# Designing a minibinder against an SMI1/KNR4 family protein

The target is an SMI1/KNR4 family protein from Hyphomicrobiales.

Target sequence: MDMVDLSQWFRNWHGNPGATSDVVEIEQSRLGIALPGEYLDFVRQSNGGMGFVGDAYVDFWRIDELRQFNSECESHIYAPGILLFGTNGGNDGYGFDFREPVVRFVRIPLIGMALDMIEHLGDTFGAFLSNISSDQ

Starting binder sequence: MTEEERREINRKMHMLELVELNKFTQEVKEALESSDNSEDLRDALFEVEIAAQEYMEEREEFLKELR

Folding the sequences together gives this model.
């Protein structure tokens, strides 16, 4: 997977400036988990943002927003083991599933958030983007 | 107001509505599970959750006009 060229994945992209290595290290330390490498490559180029992956609208949060938004959503209560990192601008949340040794990318409803509603979207950020880009 | 500031306000409003709607529906569901109440009441509140989800999904459909 090659995350170097954002225009390969994104259309009408309103991205934030890339996060520094210090910010990435600090936020992973505060989260207490290691985030997938391709996702961190993306964050270093564009620290989240809003736009389109294929026909899908996405709102990927800044890495320094993950702790706050997940606390506000109470994901630790409604979907323990899931860390949200963005939305489709509607009711789909996008998250990391760290209940197993290999971190997976998942979709979960934001209203009605529950582990039994999880849909697996891939084992890498690139696979995740490919899967949501083919959504209708 | 710049376009960037407008986008940031819109995403924050989305999160505020989402958090309040999810919390409301989850707390009601938990209260119903801990009480002896009618099936009709539980069905009605499940329909409220569905309506809240559909309300939020309409935001996504509107945003697709921007692609």
């Amino acid at each position: 997977m090659d995350m170097v060229d954002l225009s390969q994945w994104f259309r009408n992209w309103h991205g934030n400036p890339g996060a520094t290595s210090d910010v990435v290290e600090i936020e992973q330390s505060r989260l207490g988990i290691a985030l997938p490498g391709e996702y961190l490559d993306f964050v270093r180029q564009s620290n989240g943002g809003m736009g389109f992956v294929g026909d899908a609208y996405v709102d990927f949060w800044r890495i320094d927003e993950l702790r706050q938004f997940n606390s506000e959503c109470e994901s630790h209560i409604y979907a323990p083991g899931i860390l949200l990192f963005g939305t489709n601008g509607g009711n789909d949340g996008y998250g990391f599933d760290f209940r197993e040794p290999v971190v997976r990318f998942v979709r979960i409803p934001l209203i009605g958030m529950a582990l039994d509603m999880i849909e697996h979207l891939g084992d890498t950020f690139g696979a995740f983007l490919s899967n949501i880009s083919s959504d209708q | 107001m710049t376009e960037e500031e407008r986008r940031e306000i819109n995403r924050k409003m989305h999160m505020l509505e989402l958090v309040e709607l999810n919390k409301f529906t989850q707390e009601v569901k938990e209260a119903l599970e801990s009480s002896d109440n009618s099936e009709d009441l539980r069905d009605a509140l499940f329909e409220v959750e569905i309506a809240a989800q559909e309300y939020m999904e309409e935001r996504e459909e509107f945003l697709k006009e921007l692609r």

All structures and changes in binding described here are computed, and none has been checked by experiment.

## Step 1: Q26D/E60I

Binder Q26 contacts target Y78 and hydrogen-bonds to the target's M113 backbone, while binder E60 hydrogen-bonds to target N88. What does Q26D/E60I do?

Prediction: The design ranks lower, with no reliable bound structure, and is dropped. Aspartate is shorter and isoleucine's side chain cannot hydrogen-bond, so either could be responsible.

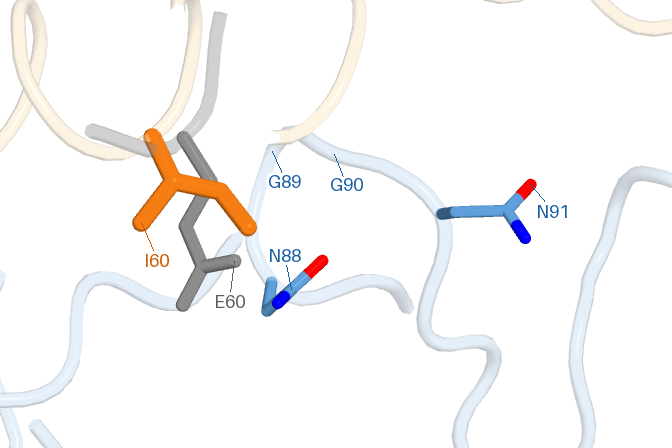
E60I near target N88 and G89, with the old side chain gray, the new one orange and target residues blue. These views use one predicted model apiece and draw its polar contacts as dashes; the discussion ignores those that don't recur across predictions.

## Step 2: R11Y

Binder R11 lies against target M50 and F69 and forms salt bridges with target D59 and E65. How does R11Y fare?

Prediction: Modelled binding is weaker, and the binder cannot be placed with confidence. Neutral tyrosine probably leaves the acidic pair without a partner. R11 stays.

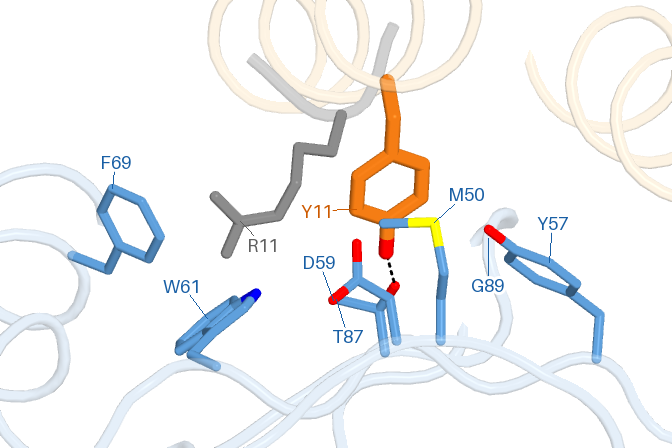
R11Y with target M50, D59 and F69.

## Step 3: M56L

Binder M56, in the second helix, rests on target G90, N91 and I111. What follows from M56L?

Prediction: The modelled interaction gets much stronger, and this becomes the parent sequence. Leucine keeps the same neighbours, although binder R67 loses its salt bridge to target D55. A less flexible, helix-friendly side chain may fill this spot more economically.

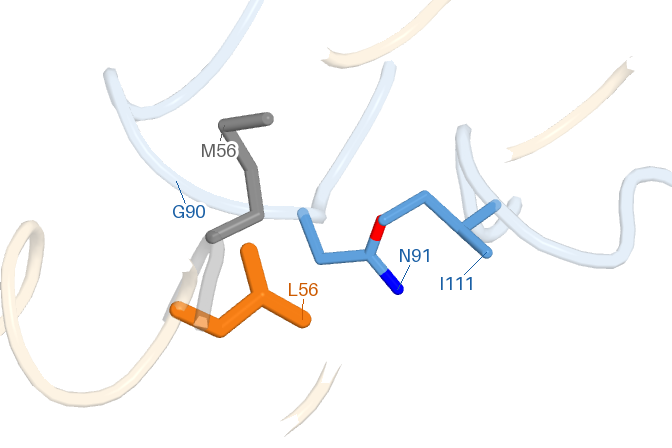
M56L with target G90, N91 and I111.

## Step 4: L21M/L63F

Binder L21 touches target I111, and binder L63 sits on target Y57 and G89. What is the effect of L21M/L63F?

Prediction: Computed binding is far weaker, so the parent sequence stands. Both residues keep their partners, but binder R59 loses its hydrogen bond to target G89, and binder L66 leaves target F52 and Y57. The ring may displace the second helix, though M21 could also contribute.

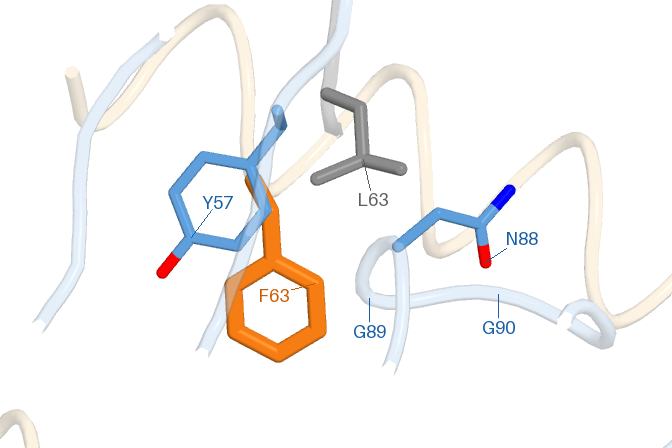
L63F with target Y57 and G89.

## Step 5: H14N/L63Y

Binder H14 lies against target G89 and G90 and hydrogen-bonds to their backbone, while binder L63 meets target Y57 and G89. What happens with H14N/L63Y?

Prediction: This pair ranks far lower and is discarded. Binder N14 makes no lasting contact. Y63 keeps leucine's partners, but binder L66 again leaves target Y57. Both lost backbone bonds and aromatic bulk are plausible causes.

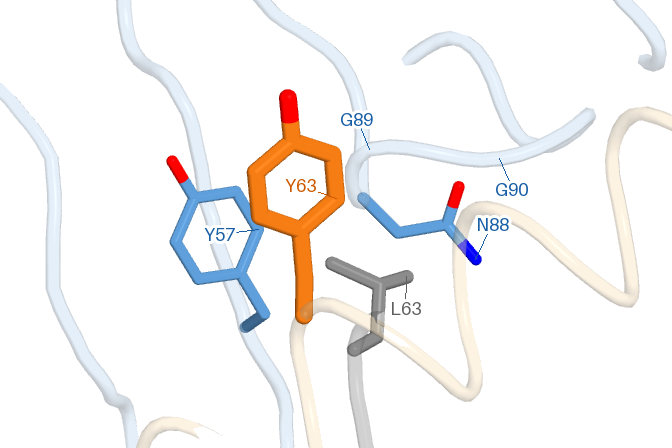
L63Y with target Y57 and G89.

## Step 6: R7M/L56I

Binder R7 lies across target H14 and M50, and binder L56 covers target G90, N91 and I111. Where does R7M/L56I rank?

Prediction: Far below the parent sequence, which is retained. M7 keeps arginine's partners, but I56 reaches only target G90, and binder A52 loses target I111. Isoleucine's branch near the backbone may fit poorly here, though the substitution is not tested alone.

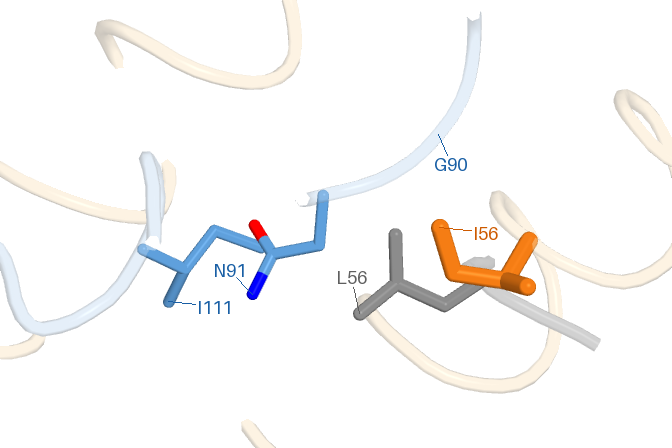
L56I with target G90, N91 and I111.

## Step 7: H14E/Q26N

Binder H14 hydrogen-bonds to the backbone of target G89 and G90, and binder Q26 to that of target M113. What comes of H14E/Q26N?

Prediction: Expected binding is much weaker, no dependable complex emerges, and neither change is kept. Glutamate cannot donate hydrogen bonds as histidine does, and asparagine may be too short. Their effects cannot be separated.

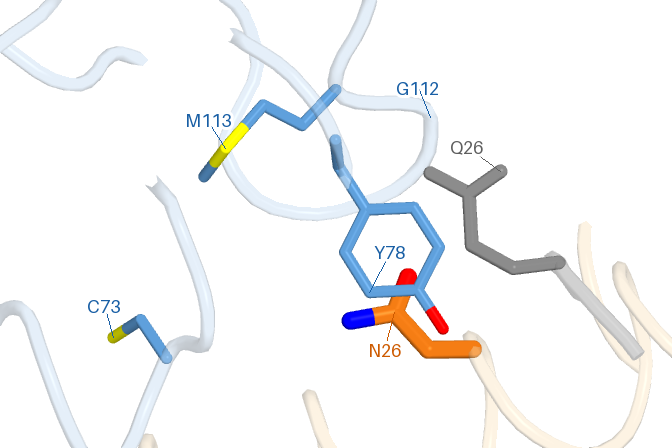
Q26N with target Y78, G112 and M113.

## Step 8: R7L/V19I

Binder R7 contacts target H14 and M50, while binder V19 touches target E72 and C73. How does the model respond to R7L/V19I?

Prediction: The modelled interaction gets stronger, and both substitutions enter the parent sequence. Each keeps its partners. Binder K12 gains a salt bridge to target E65, while binder R11 leaves target F69. Better nonpolar packing at either site could explain the gain.

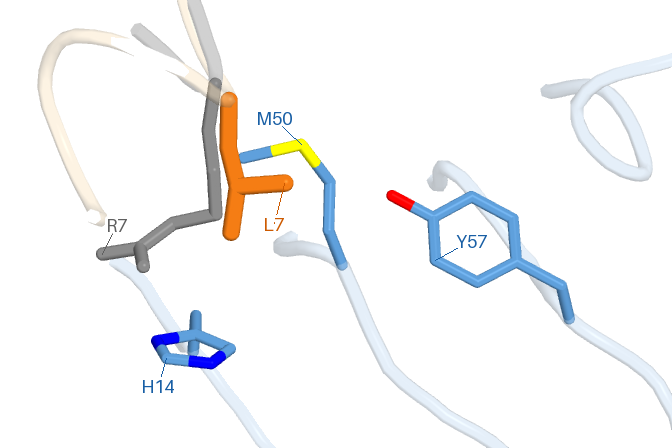
R7L with target H14, M50 and Y57.

## Step 9: L63F

Binder L63 still rests on target Y57 and G89. What does L63F do by itself?

Prediction: The design ranks much lower, so leucine remains. Phenylalanine touches the same residues, while distant binder K12 loses target F69. The local contacts do not explain the drop, but every design with an aromatic residue here fares poorly, suggesting limited room.

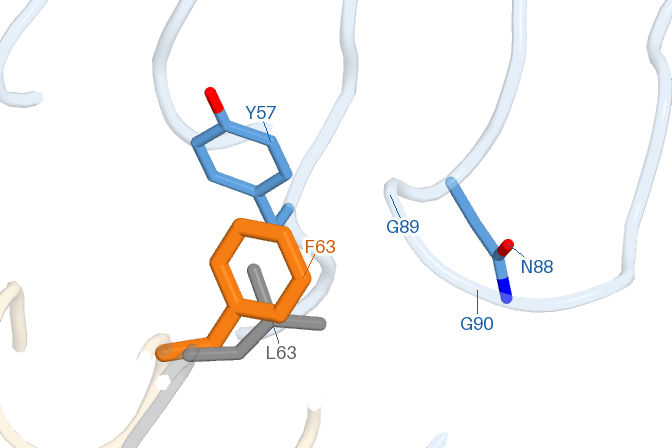
L63F beside target Y57, N88 and G89.

## Step 10: L18S/L56E

Binder L18 contacts target L110 and I111, and binder L56 contacts target G90, N91 and I111. What is the result of L18S/L56E?

Prediction: Modelled binding is weaker, and the pair is set aside. S18 retains only target L110, and E56 only target N91. Both lose target I111, which suggests that polar side chains cover this hydrophobic spot poorly.

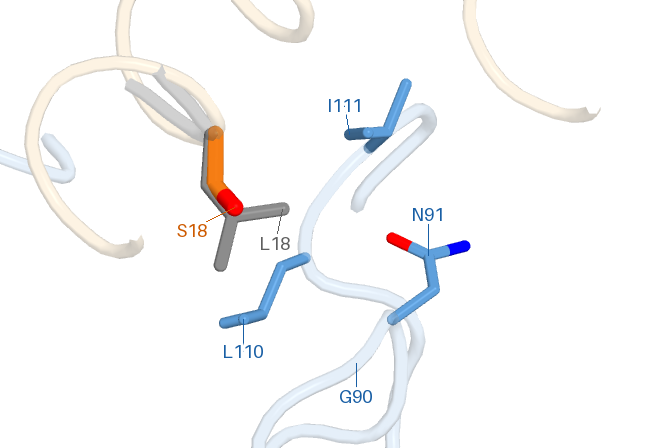
L18S with target L110 and I111.

## Step 11: A52T/L56N

Binder A52 and L56 both touch target I111, with L56 extending to target G90 and N91. How does A52T/L56N compare?

Prediction: The modelled interaction gets far weaker, leaving the parent sequence unchanged. T52 still meets target I111, but N56 only grazes target G90 and N91. Lost nonpolar packing is a likely cause, although threonine may share the blame.

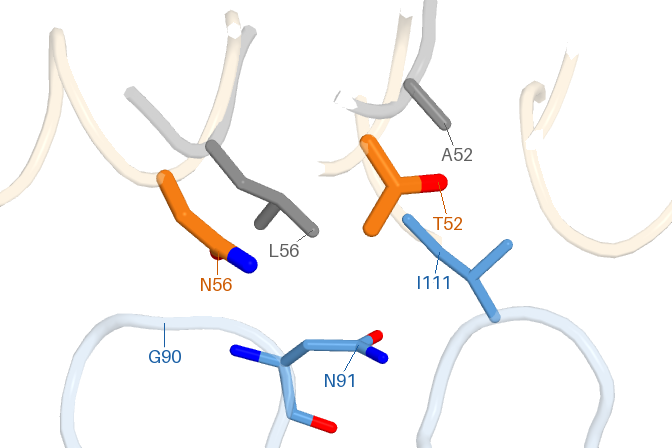
L56N and A52T with target G90, N91 and I111.

## Step 12: N22Q/E33D

Binder N22 nestles against target L110 and I111 and hydrogen-bonds to the backbone of target G112 and M113. Binder E33 has no persistent target contact. What does N22Q/E33D change?

Prediction: It ranks far lower and is not adopted. Q22 keeps target I111 and G112 but loses L110 and M113, and binder Q26 also loses its M113 bond. D33 stays off the target, making position 22 the likelier cause.

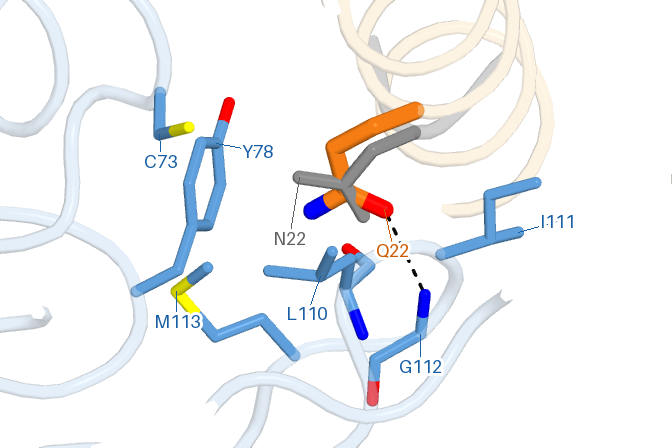
N22Q with target L110, I111, G112 and M113.

## Step 13: N22Q

Binder N22 again starts in contact with target L110 through M113. What about N22Q alone?

Prediction: Computed binding is again much weaker, and asparagine stays. Binder Q22 and Q26 both lose their bonds to target M113, so this happens without E33D. One extra methylene apparently pushes the amide out of register with the target backbone.

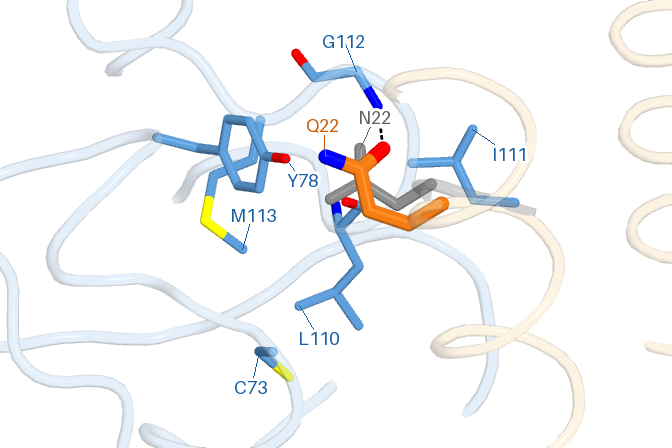
N22Q beside target Y78, G112 and M113.

## Step 14: Q26K

Binder Q26 leans on target Y78 and hydrogen-bonds to the target's M113 backbone. How does Q26K perform?

Prediction: It ranks well below the parent sequence, by a large margin, and is dropped. Lysine keeps both contacts, but binder N22 loses its bond to target M113, and binder K12 leaves target E65 and F69. A longer, charged side chain may unsettle the whole first helix.

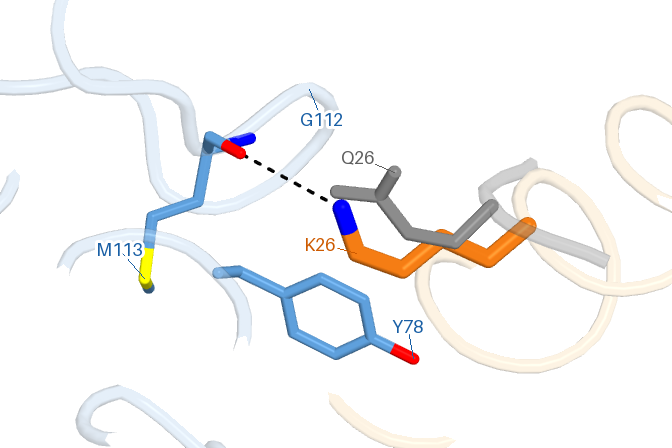
Q26K with target Y78, G112 and M113.

## Step 15: R67V

Binder R67, the last residue, touches target F52 and forms a backbone hydrogen bond and, in this parent sequence, a salt bridge with target D55. What happens with R67V?

Prediction: The modelled interaction gets much weaker, so arginine remains. Valine lies against target N12, H14, F52 and Y57, while binder H14 loses its packing against target G90 and binder I19 leaves target C73. A hydrophobic end may pull the binder into a different position.

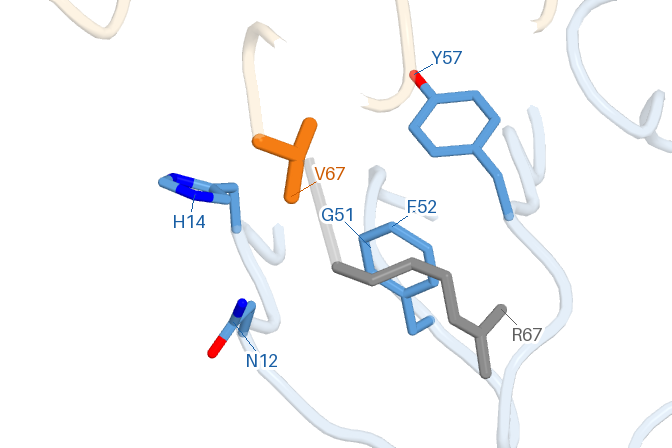
R67V with target N12, H14, F52 and Y57, the old binder overlaid on the new pose.

## Step 16: L7P

Binder L7, in the first helix, covers target H14 and M50. What is the effect of L7P?

Prediction: Expected binding is far weaker, and leucine is retained. Proline makes no stable target contact, and binder K12 loses target E65 and F69. Besides removing packing, proline probably distorts the helix, since it lacks a backbone NH.

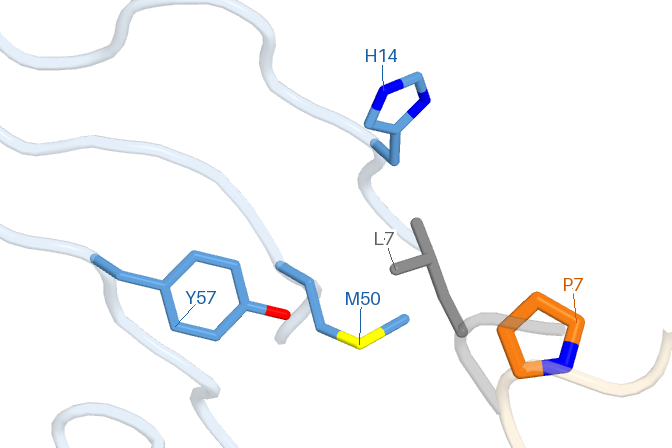
L7P with target H14 and M50.

## Step 17: L7A/V28T

Binder L7 contacts target H14 and M50, whereas binder V28 has no regular target partner. Where does L7A/V28T land?

Prediction: It ranks much lower and is discarded. A7 only brushes target M50, and T28 remains off the interface. Alanine suits helices, so lost side-chain bulk seems to matter, though T28 could also affect the binder's fold.

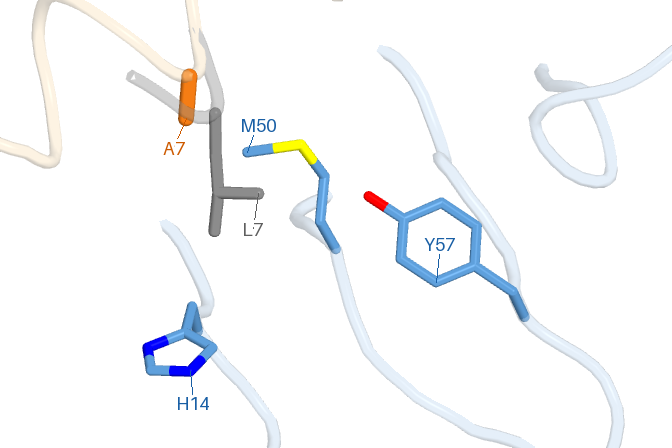
L7A with target H14 and M50.

## Step 18: R59Q/R67E

Binder R59 hydrogen-bonds to the target's G89 backbone, and binder R67 touches target F52 and pairs with target D55. What follows from R59Q/R67E?

Prediction: Modelled binding is about the same, and the parent sequence is kept. Q59 preserves the backbone bond, and E67 still touches target F52 despite sitting near acidic target D55. The salt bridge looks dispensable, though new contacts from binder E3 and E4 to target H14 may compensate.

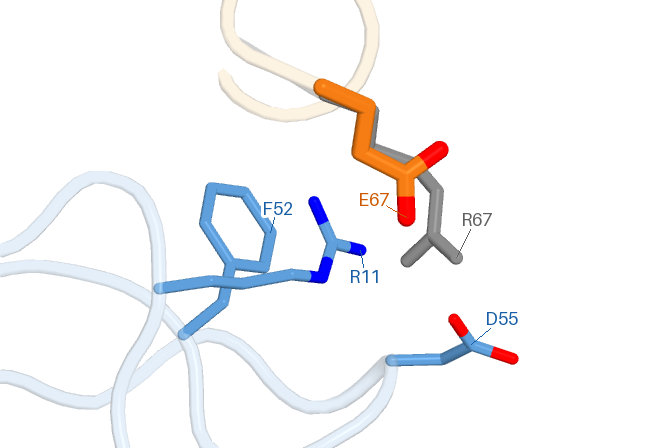
R67E with target R11, F52 and D55.

## Step 19: L18I/T25Y

Binder L18 sits on target L110 and I111, while binder T25 just skims target I111 and G112. How does L18I/T25Y fare?

Prediction: Computed binding is stronger, and both substitutions are carried forward. I18 adds target N91 to its contacts and Y25 lies against target I111 and G112, although binder N22 loses its bond to target M113. Fuller coverage around target I111 probably helps, but neither substitution can be credited alone.

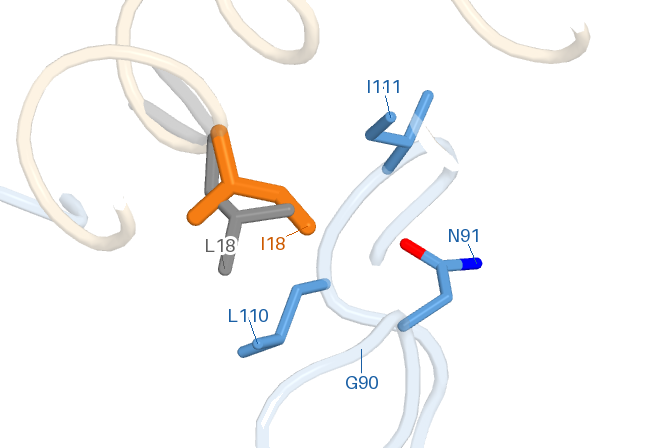
L18I with target N91, L110 and I111.

## The final design

The best design comes from step 19. It carries R7L/L18I/V19I/T25Y/M56L, has a confidently modelled interface and ranks far above the starting binder.

Final binder sequence: MTEEERLEINRKMHMLEIIELNKFYQEVKEALESSDNSEDLRDALFEVEIAAQEYLEEREEFLKELR

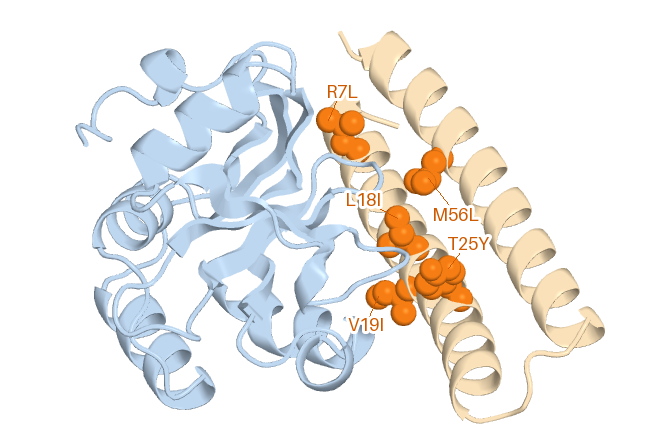
The final complex, with the target pale blue, the binder pale orange and side chains that differ from the start as orange spheres.

## What this target wants from a binder

The predictions favor close nonpolar coverage of target L110, I111 and nearby G90 and N91, supplied by binder I18, L21, Y25, A52 and L56. Leucine at binder position 56 is the only gain traced to a single substitution. They also favor binder L7 over target H14 and M50, binder I19 against target E72 and C73, and binder L63 against target Y57 and G89.

Among polar residues, the predictions favor binder R11 facing target D59 and E65, and binder N22 and Q26 along the target's G112 and M113 backbone. Binder H14 also appears worth keeping for its bonds to target G89 and G90, although it is only replaced in pairs. Binder positions 59 and 67 tolerate glutamine and glutamate together.

On the binder, the predictions argue against aromatic rings at 11 or 63, longer side chains at 22 or 26, proline at 7 and valine at 67. Less directly, they disfavor alanine at 7, serine at 18, shorter side chains at 26, and isoleucine or polar residues at 56.